The starting design is a nanobody modelled against a cupin domain-containing protein from Trebonia sp. All structures and binding effects described here are computed, and none has been measured.

Target sequence: MSGRAVLCDGEGIQSGLSRFTEVTGPVQWTLPGRETFLVLEGAARIEIDDGQVLELTAGDIASLPAGARTTWYLTTPFKEFWVIASAA

Starting nanobody: QVQLVETGGGLVQAGGSLRLSCVASGGISNIFAMGWFRQAPGKERDFVAGIELSIGMTYYQDSVKGRFTISRDNAKNTVYLQMNSLKPEDTAVYYCKADLLINEDTFEFEDVWGRGTLVTVSS

Predicted starting complex, target first:
């Protein structure tokens, strides 16, 4: 099963964990705010609408801006810790 | 502890529809995703559809896209699978699964499974 588990939500900041096991992609994700994340397990290839491509593995950290349209291709089991900050 | 109960299985002719329900009870606040798997005789259990509960993103196996819809009840701990345009190859025992985050400090996850409900699609 696959999804996002929210740990904290308040003061314009949301953080949590995600685990993906059966869903490998493409996963479409438009960022509701700046997302900073740490890959805990597995790998991700992330294609961003500005033409950038990120290839991340466990231990890597990335930060993507609000409004970015992304497509994720996952090597599962995939786990991440993430923080999303809203502009307000 | 979380328990899952599936209902709505049965016998239907090809081209027909069924709606499966999965009701979760117990410590349901730890559930972050729910979904459906199926197991045909002699085959492994395969993913069918899932919904994550934070923002409602849905996921489908390619073979069911456009025919099956996963949804949840706003007021209840219930997930549905609407199955349309059923084919004989959809015949299987359908299982509900819930994903739980059981320890936030150690990032431990747990899977909970229902007992299953049989769907038979006759030609």
């Amino acid at each position: 099963m696959s999804g996002r588990a929210v740990l904290c939500d308040g003061e314009g900041i949301q953080s949590g964990l995600s685990r993906f096991t059966e869903v490998t992609g493409p996963v479409q994700w438009t960022l509701p705010g700046r997302e900073t994340f740490l890959v805990l397990e597995g790998a991700a290839r992330i294609e961003i609408d500005d033409g950038q491509v990120l290839e991340l593995t466990a231990g890597d950290i990335a930060s993507l801006p609000a409004g970015a349209r992304t497509t994720w291709y996952l090597t599962t089991p995939f786990k991440e810790f993430w923080v999303i900050a809203s502009a307000a | 502890q979380v328990q899952l109960v599936e209902t709505g299985g049965g016998l239907v002719q090809a081209g027909g529809s069924l709606r499966l329900s999965c009701v979760a009870s117990g410590g349901i606040s730890n559930i972050f995703a729910m979904g459906w798997f199926r197991q045909a005789p002699g085959k492994e259990r395969d993913f069918v559809a899932g919904i994550e509960l934070s923002i409602g993103m849905t996921y489908y196996q390619d073979s069911v896209k456009g025919r099956f819809t996963i949804s949840r009840d706003n007021a209840k701990n219930t997930v549905y699978l609407q199955m349309n345009s059923l084919k004989p190859e959809d015949t299987a025992v359908y299982y509900c699964k819930a994903d739980l985050l059981i320890n936030e400090d150690t990032f431990e996850f747990e899977d909970v499974w229902g007992r299953g409900t049989l769907v038979t699609v006759s030609s």

Residues are numbered sequentially along each chain, without an antibody numbering scheme, and substitutions are always in the binder. CDR1 rests on the target's N-terminal strand, CDR2 reaches its F20, V27 and W29, and framework residues meet its E22. CDR3 covers a leucine-rich patch and forms salt bridges with target R19 and E22.

## Mutant 1

Binder I55 touches target W29, Y59 rests on target F20, V23 and V27, and D111 pairs with target R19. What does I55Y/Y59L/D111T do?

It is predicted to be strongly deleterious, leaving no reliable binding mode. Threonine cannot keep the salt bridge and leucine offers less surface than tyrosine, so either loss could contribute.

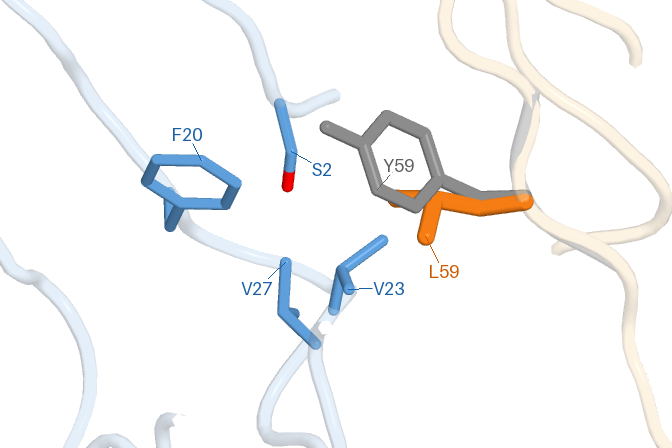
Y59L overlaid on the earlier pose near target F20, V23 and V27, with the old side chain gray, the new one orange and target residues blue. These views use one predicted model apiece and draw its polar contacts as dashes; some don't hold up in repeat predictions, and the text doesn't count them.

## Mutant 2

Binder S54 grazes target R4 and V6. Its K97 and D99 both touch target M1 and pair with target E22 and R19, respectively. How does S54Y/K97V/D99M fare?

The predicted effect is severely deleterious, and the nanobody's placement becomes uncertain. Two salt bridges go at once, which may matter, though their contributions cannot be separated.

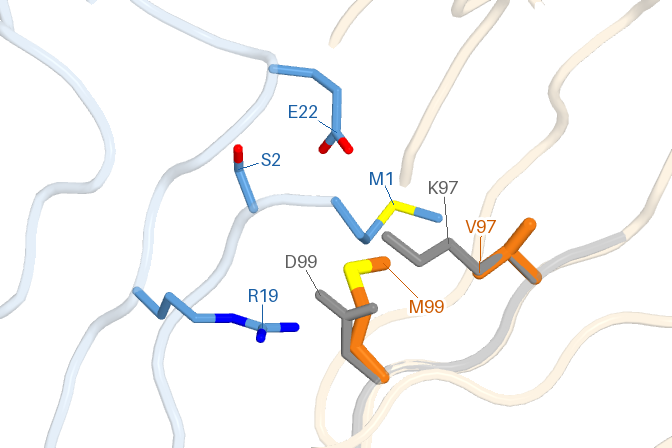
D99M and K97V overlaid on the earlier pose near target M1, R19 and E22.

## Mutant 3

In the binder, S29 has no steady partner, M34 brushes target M1, and M57 lies against target W29. What follows from S29D/M34V/M57Y?

This mutant is predicted to be highly deleterious and has no dependable pose. The contacts offer no clear explanation.

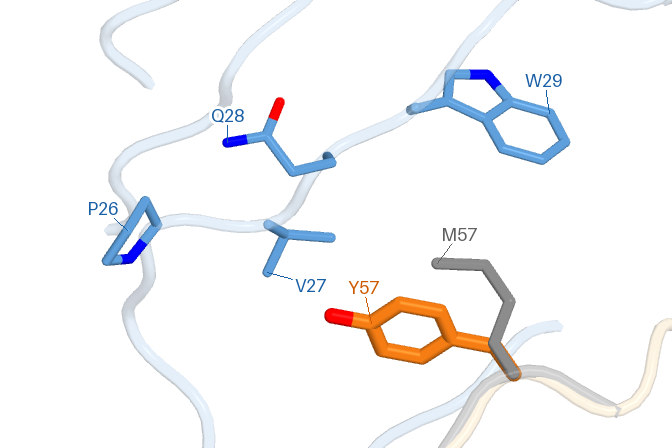
M57Y overlaid on the earlier pose near target V27, Q28 and W29.

## Mutant 4

Binder A33 lightly touches the target's first three residues, while K97 and D99 bridge to target E22 and R19. What is the effect of A33T/K97S/D99L?

It is strongly deleterious in the prediction, with no settled complex. As in mutant 2, removing the aspartate may leave target R19 short of a partner.

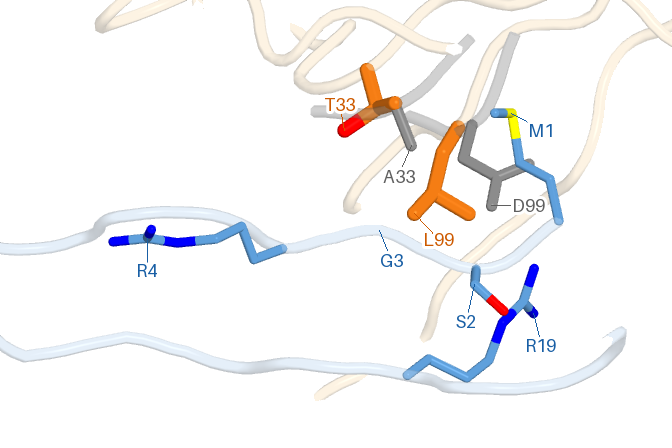
D99L and A33T near target M1, S2, G3 and R19.

## Mutant 5

Binder L101 contacts target A5 and L17, and D111 pairs with target R19. How does L101M/D111E compare with the starting design?

Although both substitutions are conservative, the pair is predicted to be very deleterious, and docking is unresolved. Hydrophobicity and charge are retained, so side-chain shape or length may matter.

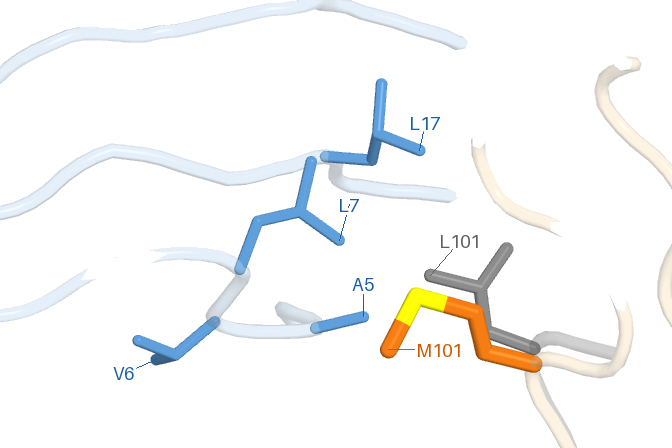
L101M overlaid on the earlier pose near target A5, L7 and L17.

## Mutant 6

Binder M34 skims target M1, S54 skims target R4 and V6, and M57 meets target W29. What happens with M34V/S54I/M57F?

A strongly deleterious effect is predicted, without a trustworthy pose. Like mutant 3, this combines M34V with a ring at 57, and either could be the problem.

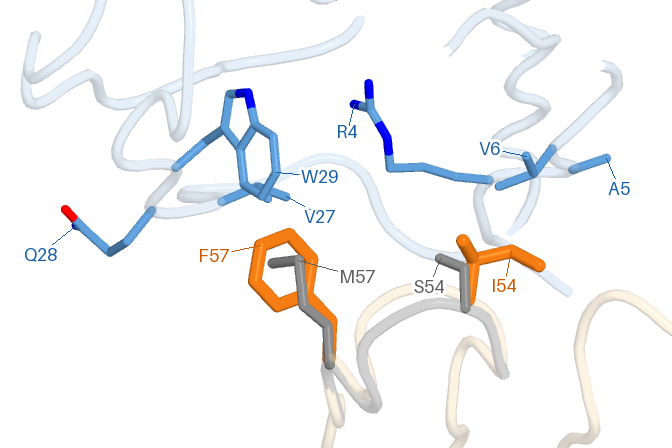
M57F and S54I overlaid on the earlier pose near target R4, V6 and W29.

## Mutant 7

Three binder phenylalanines line the interface: F32 on target G3, R4 and A5, F107 on target L17 and L40, and F109 on target L17, R19 and K79. What does F32W/F107M/F109Y do?

The combination is predicted to be severely deleterious, and no convincing complex forms. Tryptophan may be too bulky against the target's strand, though it is not tested alone.

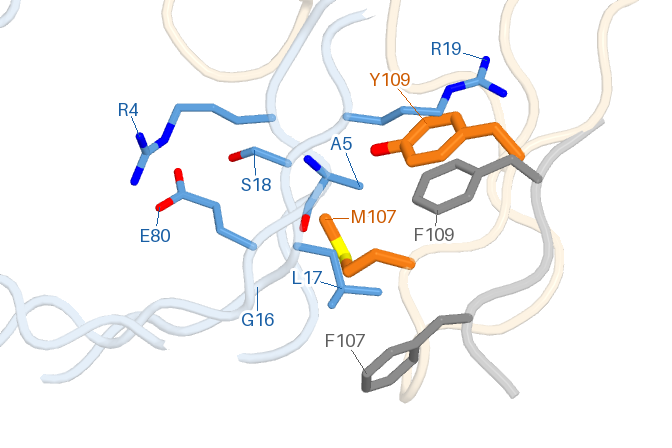
F107M and F109Y overlaid on the earlier pose near target L17, S18 and R19.

## Mutant 8

What if F32L/F107N replaces the binder's rings on the target's N-terminal strand and its L17 and L40?

The prediction is again strongly deleterious, with the orientation left undefined. Polar asparagine may suit the target's leucines poorly, or branched leucine may fit the strand badly.

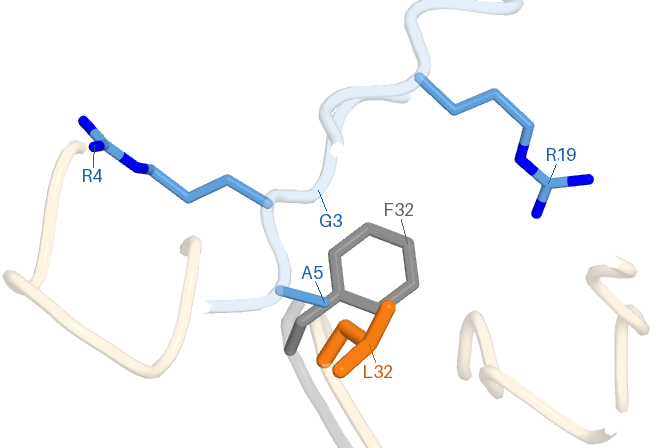
F32L near target G3, R4 and A5.

## Mutant 9

Binder D99 and D111 both pair with target R19, and L101 sits on target A5 and L17. How does D99G/L101Q/D111H fare?

It is predicted to be highly deleterious and finds no consistent placement. Plausibly, the arginine misses its two acidic partners and the greasy patch accepts glutamine poorly.

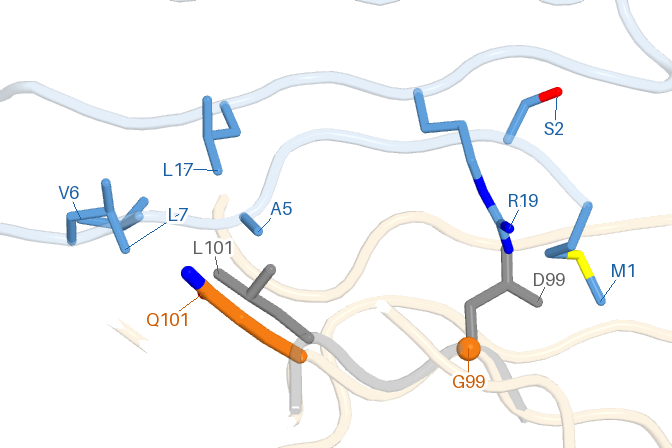
L101Q and D99G overlaid on the earlier pose near target A5, L17 and R19.

## Mutant 10

Binder F32 covers target G3 to A5, while K97 and D99 bridge to target E22 and R19. What comes of F32I/K97A/D99N?

The result is predicted to be strongly deleterious, with an uncertain interface. Asparagine keeps aspartate's shape without its charge, so charge may matter at 99, although the other substitutions cloud that inference.

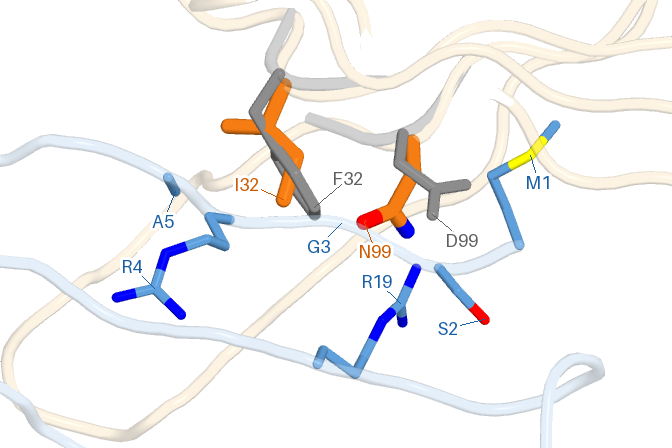
F32I and D99N overlaid on the earlier pose near target G3, R4, A5 and R19.

## Mutant 11

Binder E52 touches target G3, and F107 touches target L17 and L40. What is expected of E52A/F107Y?

It is expected to be very deleterious, and the model cannot place it reliably. Alanine may fall short of the target's strand, or the added hydroxyl may sit badly among leucines.

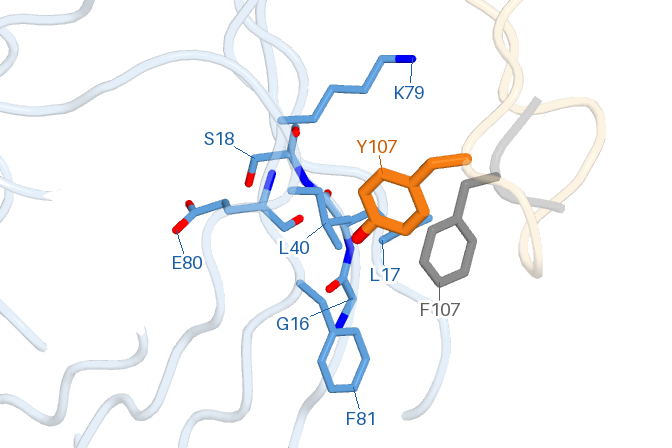
F107Y overlaid on the earlier pose near target L17, L40 and K79.

## Mutant 12

Binder F32 lies on target G3 to A5, M57 on target W29, and E104 on target L7. What does F32A/M57R/E104A do?

It is predicted to be beneficial and becomes the best design so far. Both alanines keep their predecessors' contacts, and binder E52 shifts from target G3 to hydrogen bond with target S2. A smaller residue at 32 may let the strand settle closer, while A104 removes a charge beside a leucine. The gain comes despite binder R57 approaching the like-charged target R4 and K97 losing its salt bridge.

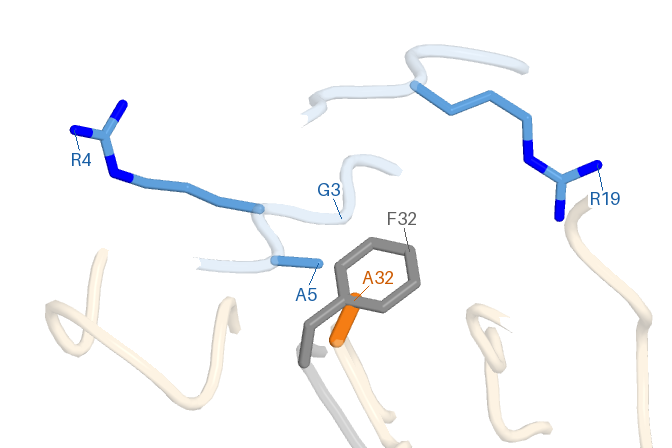
F32A near target G3, R4 and A5.

## Mutant 13

In this new background, binder A32 touches target G3 to A5, S54 hydrogen bonds to the backbone of target R4, and D99 pairs with target R19. How does A32Q/S54I/D99E fare?

It is predicted to be strongly deleterious, losing any well-defined pose. Glutamine may crowd the strand, isoleucine has no hydrogen-bonding side chain, and glutamate may overreach the arginine.

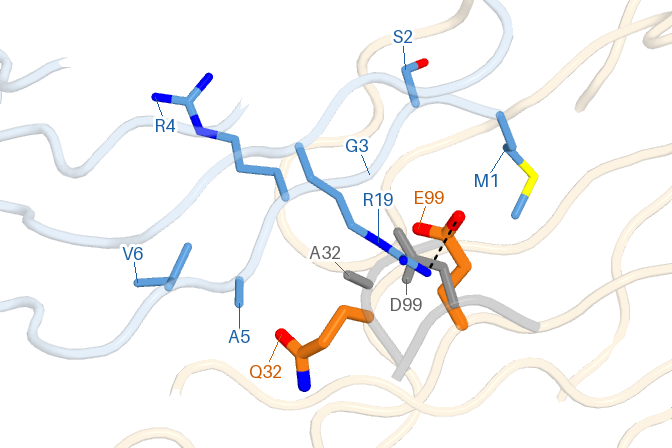
D99E and A32Q near target G3, R4, A5 and R19.

## Mutant 14

Binder E52 hydrogen bonds to target S2, F109 lies on target L17, R19 and K79, and E110 grazes R19. What follows from E52Q/F109E/E110Q?

The predicted effect is severely deleterious, with no credible docking. Although glutamate could attract the nearby basic residues, it probably cannot replace the ring's nonpolar packing.

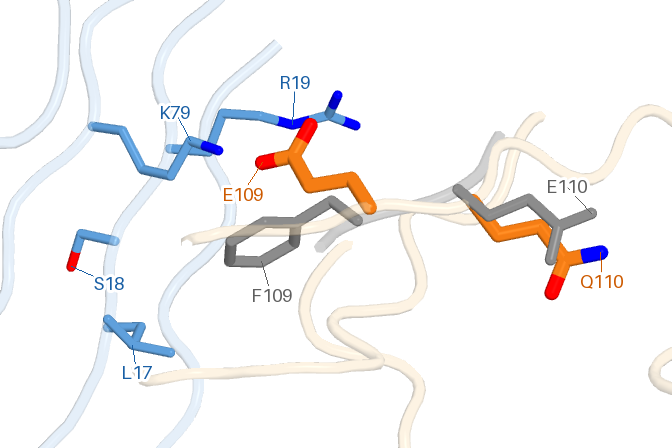
F109E and E110Q overlaid on the earlier pose near target L17, R19 and K79.

## Mutant 15

Binder S54 bonds to the backbone of target R4, and I55 touches that same residue. Binder F107 contacts target L17 and L40 and makes a backbone hydrogen bond to target K79. What is the effect of S54Y/I55F/F107A?

This mutant is predicted to be beneficial and is carried forward. Y54 lies against target V6 and Q14 and hydrogen bonds to D9 and Q14, while F55 nestles among target R4, W29, W82 and I84. A107 keeps the L17 contact and the backbone bond, and binder E52 now bonds to the backbone of target R4. The broader CDR2 surface probably explains the gain, though no substitution is isolated.

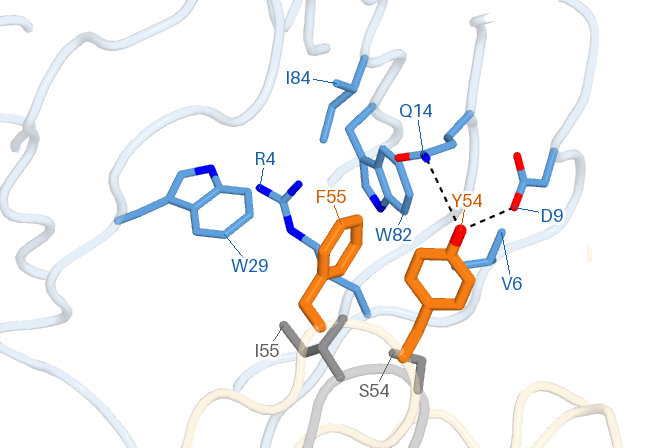
I55F and S54Y near target R4, V6, D9, Q14, W29, W82 and I84.

## Mutant 16

Binder Y59 rests on target V23 and V27. K97 touches target M1 and, in the current model, again pairs with target E22. How does Y59W/K97V compare?

The pair is predicted to be beneficial, giving a new best design so far. W59 meets target F20 and V97 keeps the M1 contact. Backbone hydrogen bonds appear between binder Y60 and target T24, and between binder D111 and target M1. Aromatic packing may contribute, and the lysine's salt bridge appears dispensable, which points suspicion toward D99 in mutants 2, 4 and 10.

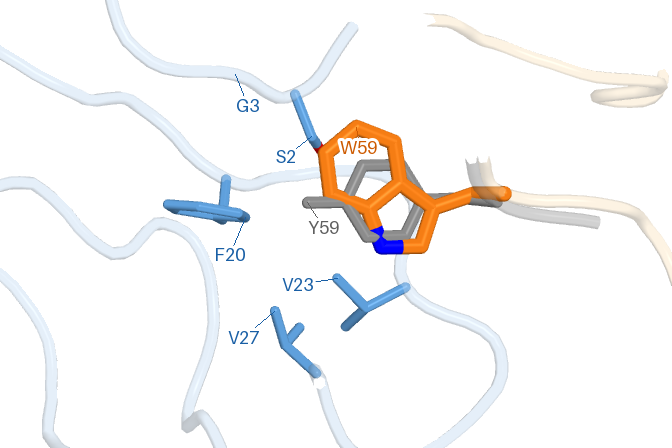
Y59W near target F20, V23 and V27.

## Mutant 17

Binder E52 touches target G3 and bonds to the backbone of R4, F55 sits among target R4, W29, W82 and I84, and A98 brushes target M1. What does E52G/F55Y/A98Q do?

It is predicted to be strongly deleterious. Neither G52 nor Q98 holds a steady contact, and Y55 trades target W82 for P32 and a hydrogen bond to Q14. Those gains apparently do not offset the lost grip on the strand and the tryptophan.

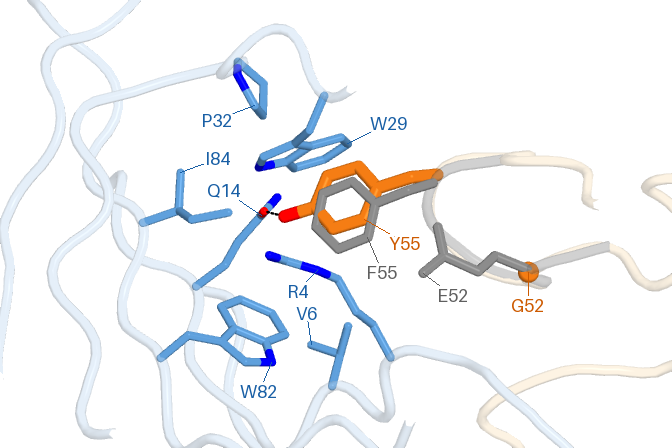
F55Y and E52G near target R4, Q14, W29, P32 and W82.

## Mutant 18

Binder E52 holds the backbone of target R4, D99 touches target M1 and pairs with R19, and T106 has no regular partner. What happens with E52K/D99E/T106R?

A highly deleterious effect is predicted, and the binding mode becomes unclear. Lysine brings positive charge near target R4, and the longer acid at 99 may again fit poorly.

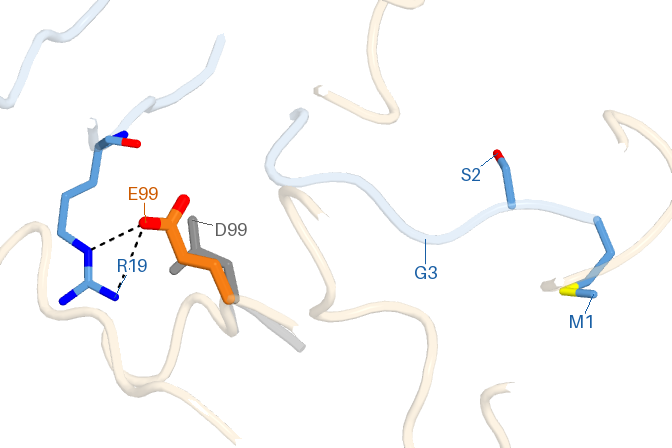
D99E near target M1, S2 and R19.

## Mutant 19

Binder A32 contacts target R4 and A5, Y54 lies on target V6 and bonds to D9, and L101 covers target A5, L7 and L17. How does A32S/Y54D/L101G fare?

It is predicted to be severely deleterious, with no stable placement. Aspartate probably repels target D9, while glycine leaves the hydrophobic patch uncovered.

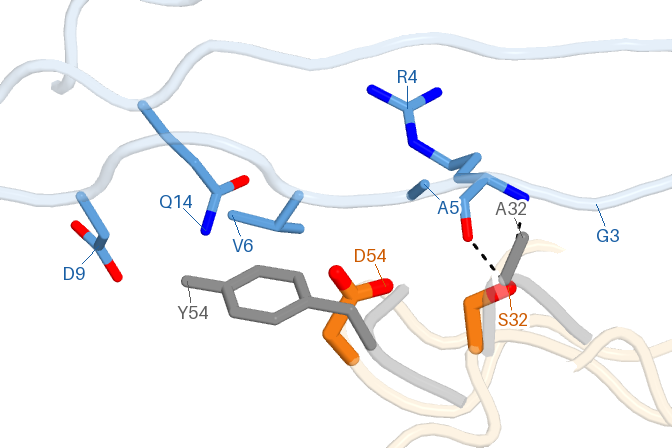
A32S and Y54D near target R4, A5, V6 and D9.

## What this target wants

Mutant 16 is the best design overall. It carries F32A/S54Y/I55F/M57R/Y59W/K97V/E104A/F107A, has a confidently modelled interface, and is predicted to be far better than the start.

Final sequence: QVQLVETGGGLVQAGGSLRLSCVASGGISNIAAMGWFRQAPGKERDFVAGIELYFGRTWYQDSVKGRFTISRDNAKNTVYLQMNSLKPEDTAVYYCVADLLINADTAEFEDVWGRGTLVTVSS

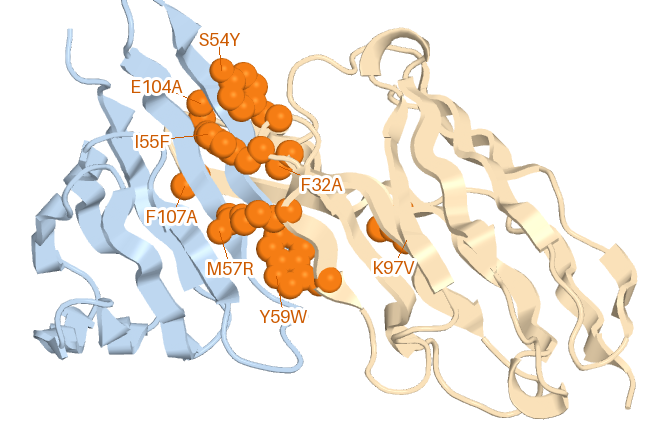
The final complex, with the target pale blue, the binder pale orange and side chains that differ from the start as orange spheres.

Because substitutions always come in groups, individual preferences remain inferences. The predictions favor an aromatic CDR2: tyrosine at 54 reaching target V6 and D9, phenylalanine at 55 against target W29, W82 and I84, and tryptophan at 59 on target F20. They also favor keeping binder E52 at the backbone of target R4, short acids at 99 and 111 around target R19, and hydrophobic L101 and F109 over target A5 and L17. Alanine suffices at binder 32, 104 and 107, and valine at 97.

The predictions argue against replacing or lengthening the binder's two aspartates, altering its E52, or putting polar residues at 101 and 109. Among replacements at 32 and 107, only alanine appears in a beneficial mutant.